# Side-chain edits in a minibinder against a PqqD family protein

The target was a PqqD family protein from Xanthomonadaceae, possibly a single domain of the full protein. Its modelled binding site ran across several strands and onto the neighbouring helices and loops.

Target sequence: MTVTTQSVTLASKVVASDDVLMQAVGDEVVLLDLASERYFGLDPVGTRIWELLPEREDLAAIHLALCDEFAAEPSRIEQDLLSLVQTLSEAGLVKVA

Starting minibinder, 85 residues: SMRAKLEARLMEIIQELLKILAKPDNKKEKRRLRKVVEEFLAEVEAMGEYPDIAETLRRIIRTLEDPDEPINSELGREGGGLLNQ

Structure prediction before any mutation:
Amino acid sequence: MTVTTQSVTLASKVVASDDVLMQAVGDEVVLLDLASERYFGLDPVGTRIWELLPEREDLAAIHLALCDEFAAEPSRIEQDLLSLVQTLSEAGLVKVA
Amino acid sequence: SMRAKLEARLMEIIQELLKILAKPDNKKEKRRLRKVVEEFLAEVEAMGEYPDIAETLRRIIRTLEDPDEPINSELGREGGGLLNQ
Repeated sequence: MTVTTQSVTLASKVVASDDVLMQAVGDEVVLLDLASERYFGLDPVGTRIWELLPEREDLAAIHLALCDEFAAEPSRIEQDLLSLVQTLSEAGLVKVA
Repeated sequence: SMRAKLEARLMEIIQELLKILAKPDNKKEKRRLRKVVEEFLAEVEAMGEYPDIAETLRRIIRTLEDPDEPINSELGREGGGLLNQ
């Protein structure tokens, strides 16, 4: 049995999983995944990352956008971006290519 | 068509579900929506021709029984939306 494991990197292309629905509340969102029958709350930083997923080709482009929007060091923003995307992937909320 | 009517009502339910899930202290509203969805499911099951819609309604009912799952960023955890400016 061959298992393909893909690490999330800035080159990764990330899209929302099918059937994940979103509702904004202020600067946060709720994600509803009817396929898994779960729902999730994202904080403001996670919300911004979620909003950028359909707007940018890959995580490198998202990282650049976040660097324009946040005053933190680019490497810290990268670390938080990759960690959050990994968490979303493990929850089944995104697909990583 | 009947499918279009059912899908429109399902979409209204999904929109209401999302609004309820986004509210704090939503237990009473969740119970009220669950009853609405259970009644609609019974109608759809009686028709016998829309198993996809019936399954979606069952998923909504089960979702209403589950707690939320917070996903927090490390930047947000420090109380720092480190937003430009």

All structures and binding effects here were computed, and none was measured. Each candidate carried one edit to the template, meaning the best design up to that point.

## Leu75Gly

Binder Leu75, in helix 4, rested against target Ile77 and Asp80, and its backbone hydrogen-bonded to Asp80. Placing glycine there shifted predicted binding very unfavorably.

No reliable complex emerged. Glycine removes the side chain and tends to loosen helices, so both packing and local structure may have suffered.

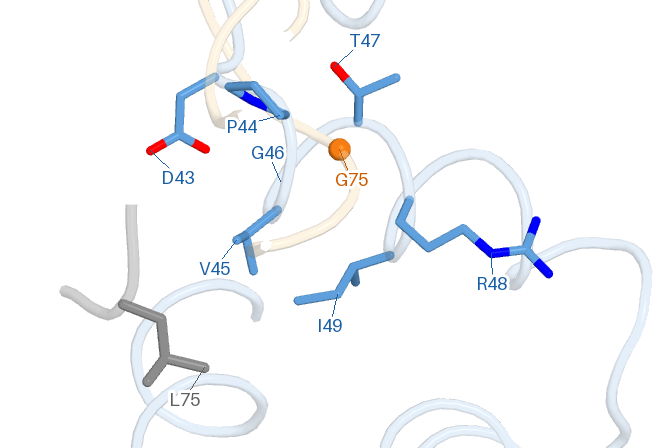
Leu75Gly near target Asp43, Val45 and Gly46, with the old side chain in gray, the new residue in orange and target residues in blue. Dashes in these pictures mark polar contacts in a single prediction; the text goes by what most predictions agree on, which may be fewer bonds.

## Leu75Met

Methionine offered a longer, unbranched replacement for the same leucine beside target Ile77 and Asp80. Of the template and this candidate, the better predicted binder was the template, by far.

The candidate could not be placed with confidence, suggesting that hydrophobicity alone was not enough here.

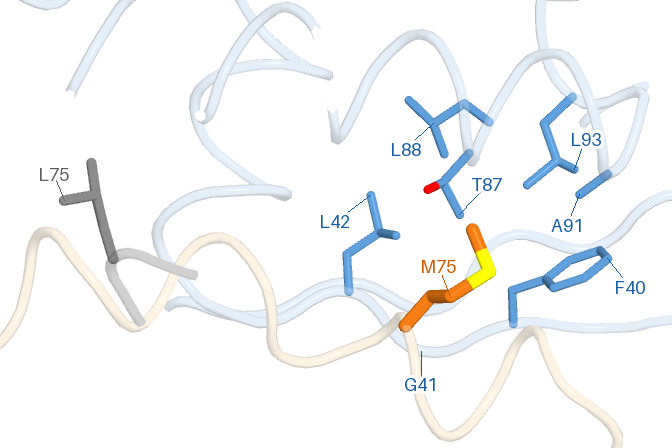
Leu75Met with target Phe40, Leu42, Thr87 and Leu88.

## Leu21His

Binder Leu21, in helix 1, lay against target Tyr39. The predicted effect of changing it to histidine was detrimental.

His21 made no consistent target contact, and the binder sat differently. The more polar ring was probably a poorer partner for the tyrosine.

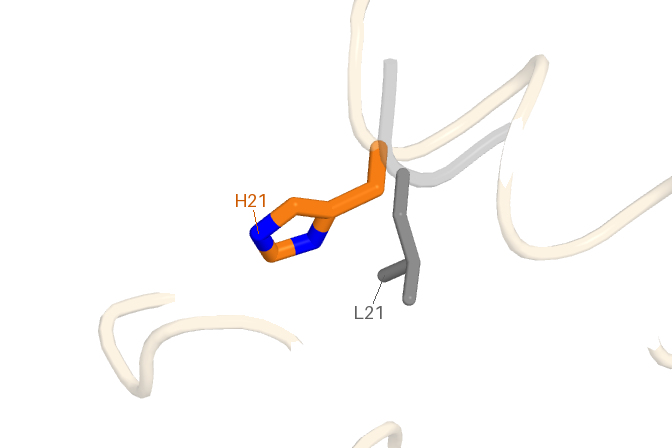
Close-up of the binder's Leu21His edit.

## Leu82Asn

This candidate put asparagine in place of binder Leu82, a loop residue touching target Phe70. It was predicted to be a much weaker binder than the template.

Its binding mode was uncertain. A polar amide likely made a poor cover for the phenyl ring.

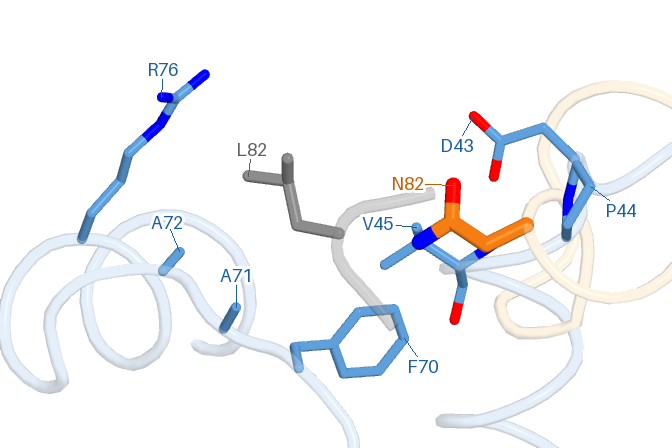
Leu82Asn with target Val45, Phe70, Ala71 and Arg76.

## Arg59Asn

Binder Arg59, in helix 3, lay along target Glu37, formed a salt bridge with it and hydrogen-bonded to the backbone of target Ala35. Introducing asparagine moved computed binding sharply for the worse.

No trustworthy arrangement resulted. Short, neutral asparagine cannot form the salt bridge and probably lacked the reach for the hydrogen bond.

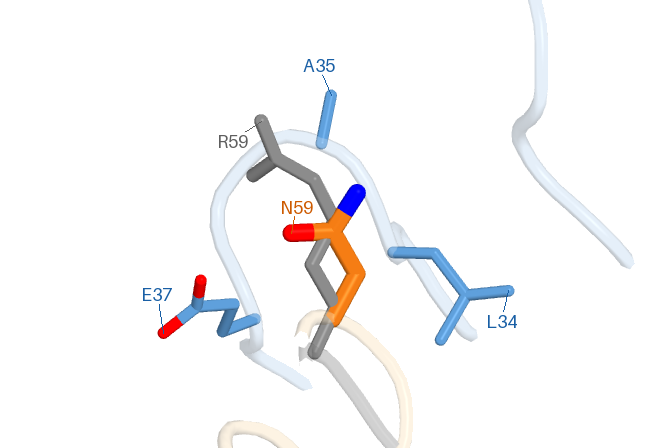
Arg59Asn with target Leu34, Ala35 and Glu37.

## Leu17Trp

Binder Leu17, in helix 1, met target Leu32. Between the template and the tryptophan candidate, the predictions strongly favored the template.

The complex was poorly defined. The indole may have been too bulky for a space that accommodated leucine.

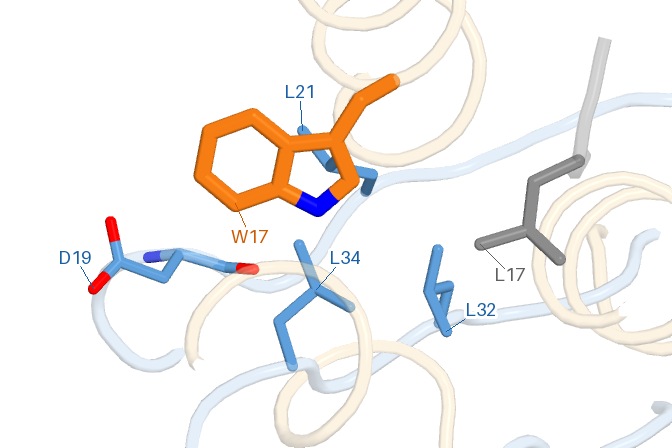
Leu17Trp with target Leu21, Leu32 and Leu34.

## Asn84Arg

Binder Asn84, in the C-terminal loop, only grazed target Glu69. The effect of arginine on modelled binding was detrimental.

Arg84 found no lasting partner, and the binder shifted. Binder Leu75 picked up target Phe40, while binder Leu82 reached target Val45 and Ile77. However, binder Leu18 left target Leu21, binder Ile71 left target Phe40, and binder Asp68 lost its backbone hydrogen bond to target Tyr39. Those losses apparently outweighed the gains.

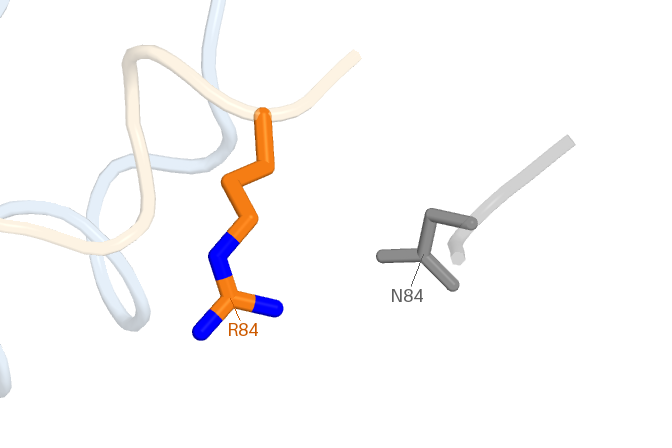
Close-up of the binder's Asn84Arg edit.

## Leu75Phe

This candidate carried phenylalanine where binder Leu75 had touched target Ile77 and Asp80. It was expected to bind far more weakly than the template.

No dependable placement was found. With glycine, methionine and phenylalanine all faring badly, the position seemed to depend on leucine's size and branching.

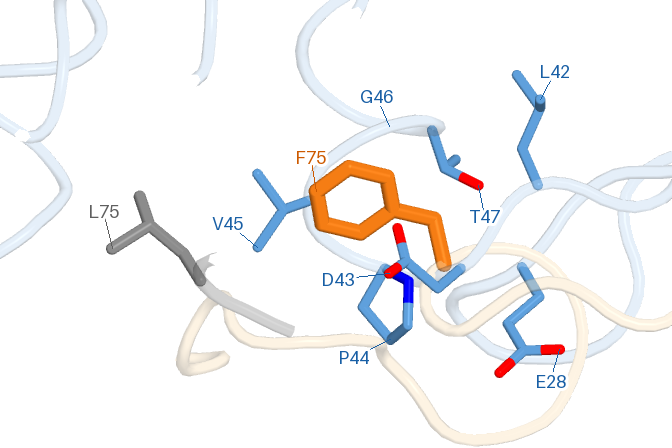
Leu75Phe with target Leu42, Asp43, Pro44 and Val45.

## Glu74Asn

Binder Glu74, in helix 4, hydrogen-bonded through its backbone to target Asp80. Asparagine, placed in the template, caused a large unfavorable shift in predicted binding.

The interface was left unresolved, and a backbone contact does not explain such side-chain sensitivity. Asparagine's lower helix propensity is one possibility.

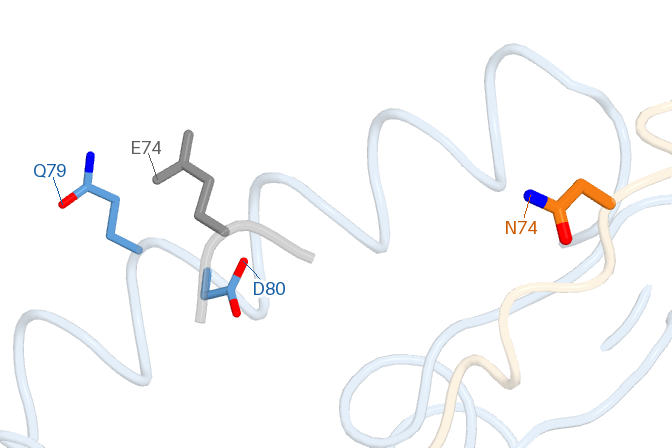
Glu74Asn with target Gln79 and Asp80.

## Lys30His

Binder Lys30, in helix 2, hydrogen-bonded to target Tyr39. Of the lysine template and the histidine candidate, the better modelled binder was the template.

His30 held no persistent target contact, and the binding arrangement changed. Histidine was probably too short to take over lysine's bond.

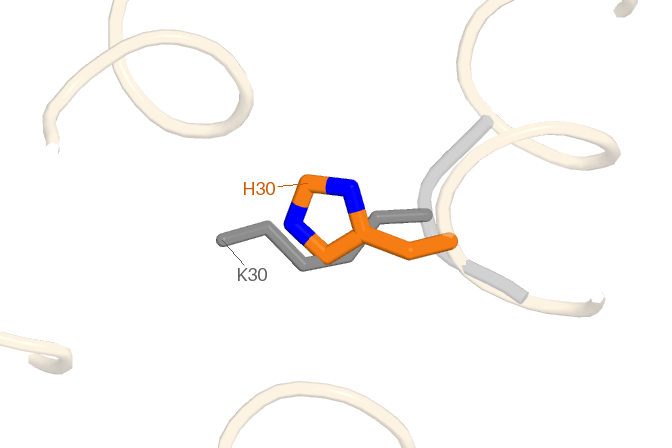
Close-up of the binder's Lys30His edit.

## Asp68Ile

Binder Asp68, in the loop just before its strand, leaned on target Tyr39 and made a backbone hydrogen bond to it. The predicted effect of isoleucine was highly favorable, and this candidate became the template.

Ile68 kept those interactions and extended its packing to target Phe40 and Gly41, while binder Glu69 gained packing against target Arg38. A nonpolar side chain likely suited this aromatic stretch better than a carboxylate, which is costly to pull out of water.

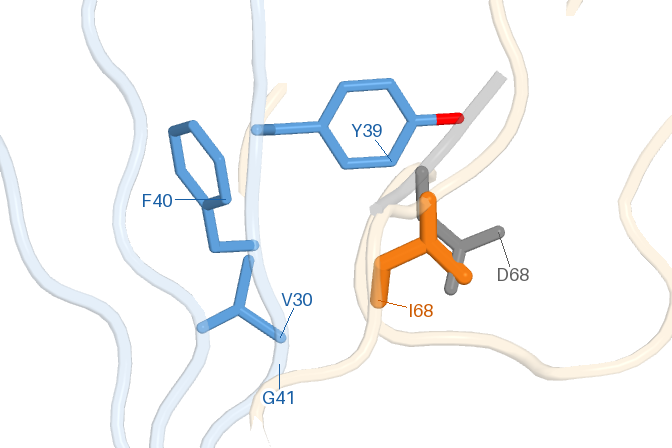
Asp68Ile with target Val30, Tyr39, Phe40 and Gly41.

## Leu82Ala

Built from the Ile68 template, this candidate trimmed binder Leu82, the loop contact with target Phe70, to alanine. It was the weaker predicted binder.

Ala82 gave up Phe70 for a main-chain hydrogen bond with target Ala71. Binder Asn84 gained a similar bond with target Glu69, and binder Ile71 reached target Leu88, but binder Glu69 lost its packing against target Arg38. The additions apparently did not repay the lost hydrophobic contact.

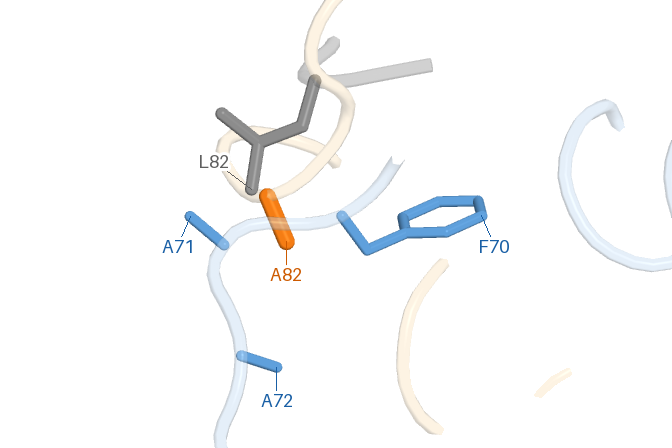
Leu82Ala with target Phe70, Ala71 and Ala72.

## Pro67Trp

Binder Pro67, in the loop after helix 3, made only glancing contact with target Tyr39. Putting tryptophan there shifted computed binding very unfavorably.

No convincing complex formed. Since proline touched so little, its value may have lain in shaping the loop.

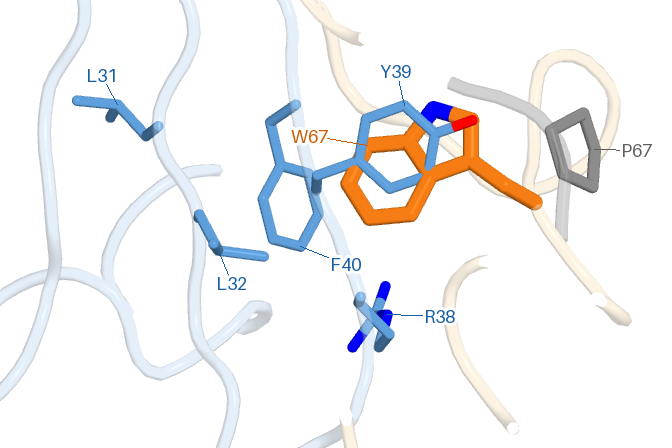
Pro67Trp with target Leu32, Arg38, Tyr39 and Phe40.

## Pro67Tyr

Tyrosine then replaced the same proline at the edge of target Tyr39. Of the two designs, the template was by far the better predicted binder.

Placement was again uncertain. Both aromatics removed proline's backbone constraint, though their bulk could also have been responsible.

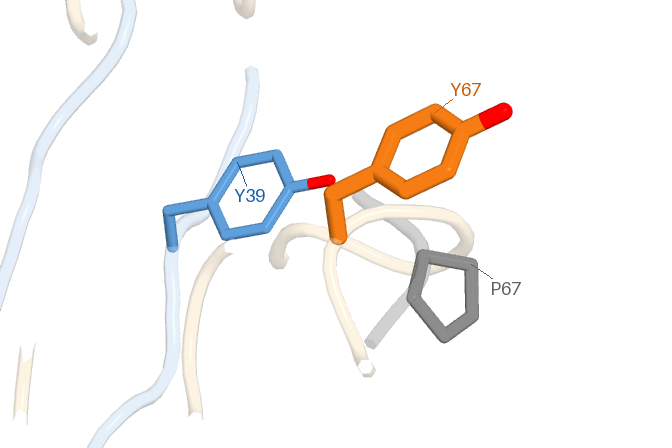
Pro67Tyr with target Tyr39.

## Ala22Arg

Binder Ala22, in the loop after helix 1, sat against target Val30. The effect of arginine on predicted binding was severely detrimental.

The candidate had no well-defined position on the target. A long, charged side chain probably fitted poorly against this nonpolar spot.

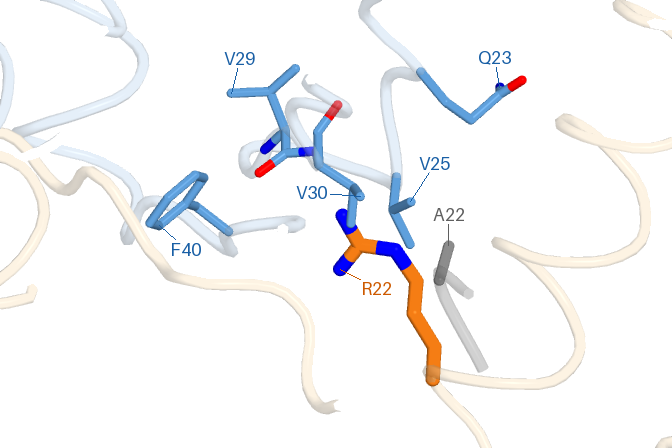
Ala22Arg with target Gln23, Val25 and Val30.

## Ile68Met

Binder Ile68 covered target Tyr39, Phe40 and Gly41, with a backbone hydrogen bond to Tyr39. The methionine candidate built from that template was the stronger predicted binder and was carried forward.

Met68 had the same partners, and binder Glu69 lost its packing against target Arg38, so the contacts do not explain the gain. Flexible methionine may have settled more comfortably over the strand.

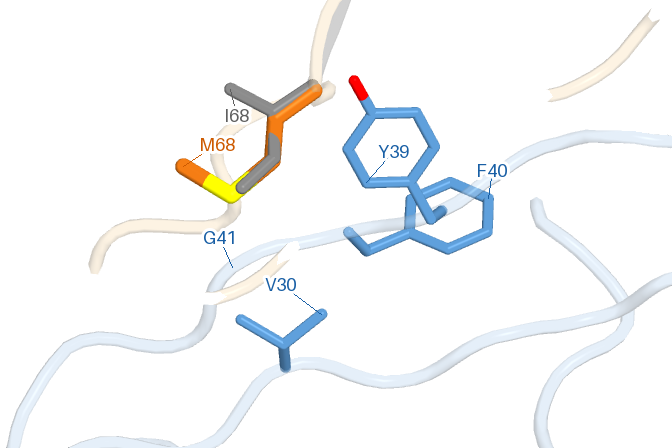
Ile68Met with target Val30, Tyr39, Phe40 and Gly41.

## Asp66Lys

Binder Asp66, in the same loop, made a backbone hydrogen bond to target Tyr39. Lysine, placed in the Met68 template, shifted predicted binding favorably and was kept.

Lys66 retained that bond and added one to the backbone of target Glu37. Swapping a negative charge for a positive one near this acidic residue may also have helped.

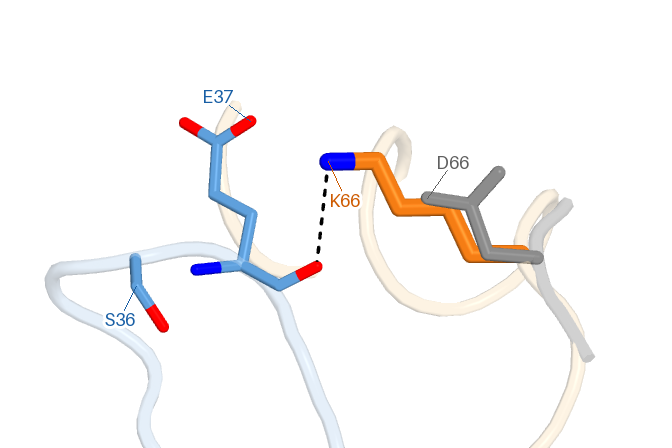
Asp66Lys with target Ser36 and Glu37.

## Leu82Ile

In the Lys66/Met68 template, isoleucine replaced binder Leu82 against target Phe70. Neither design was clearly the better predicted binder, so the template stayed.

Ile82 preserved the Phe70 contact. Taken with asparagine and alanine, this suggested that the position needed nonpolar bulk but tolerated different branching.

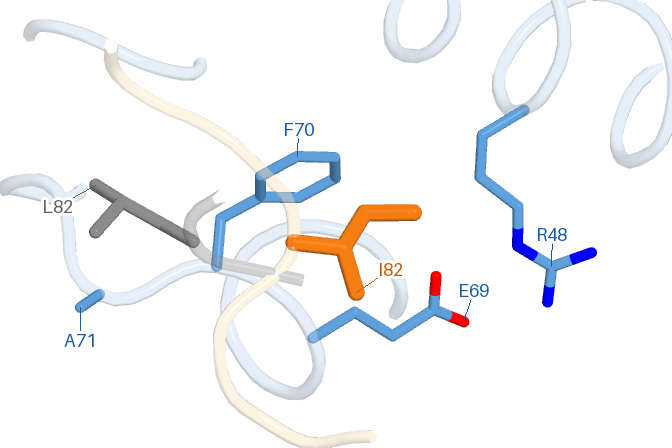
Leu82Ile with target Arg48, Glu69, Phe70 and Ala71.

## The resulting design and what the target wants

The best design was Asp66Lys/Asp68Met relative to the start. It was predicted to bind far better than the starting minibinder, with a confidently modelled interface.

Final sequence: SMRAKLEARLMEIIQELLKILAKPDNKKEKRRLRKVVEEFLAEVEAMGEYPDIAETLRRIIRTLEKPMEPINSELGREGGGLLNQ

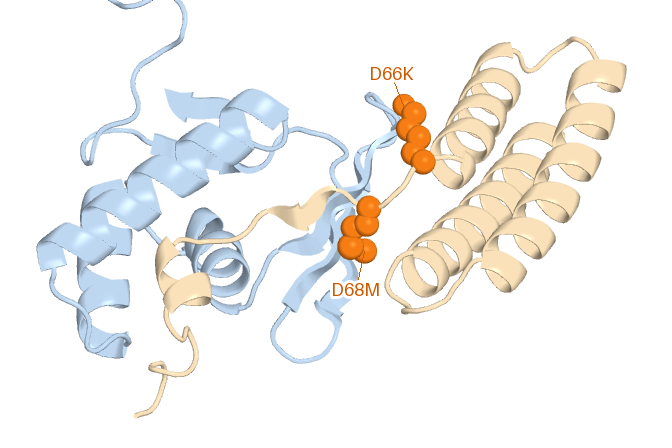
The whole final complex, with the target in pale blue, the binder in pale orange and the Asp66Lys/Asp68Met side chains as orange spheres.

The predictions favored a binder that paired a short strand with the target and packed around it. Binder Glu69 and Ile71 supplied main-chain hydrogen bonds to target Tyr39, Gly41 and Asp43, although neither position was edited. Beside them, binder position 68 did best with a hydrophobic side chain, methionine ahead of isoleucine and both well ahead of aspartate. In the final model, Met68 covered target Val30 and Tyr39 through Gly41.

Around target Glu37, the predictions favored long, positive binder side chains, namely Arg59 and Lys66, with the unedited Arg62 adding a salt bridge. They also favored keeping binder Leu21 and Lys30 at target Tyr39, binder Leu17 at target Leu32, and binder Glu74 and Leu75 at the helix bearing target Asp80. Against target Phe70, either leucine or isoleucine served at binder position 82.

The changes to avoid, by these predictions, were making the binder's hydrophobic contacts smaller or more polar, shortening Arg59 or Lys30, and putting bulky residues at positions 17, 22 or 67. Even binder Pro67 and Asn84, which scarcely met the target, ranked above the replacements tried, so a light contact was no guarantee that a position was free to change.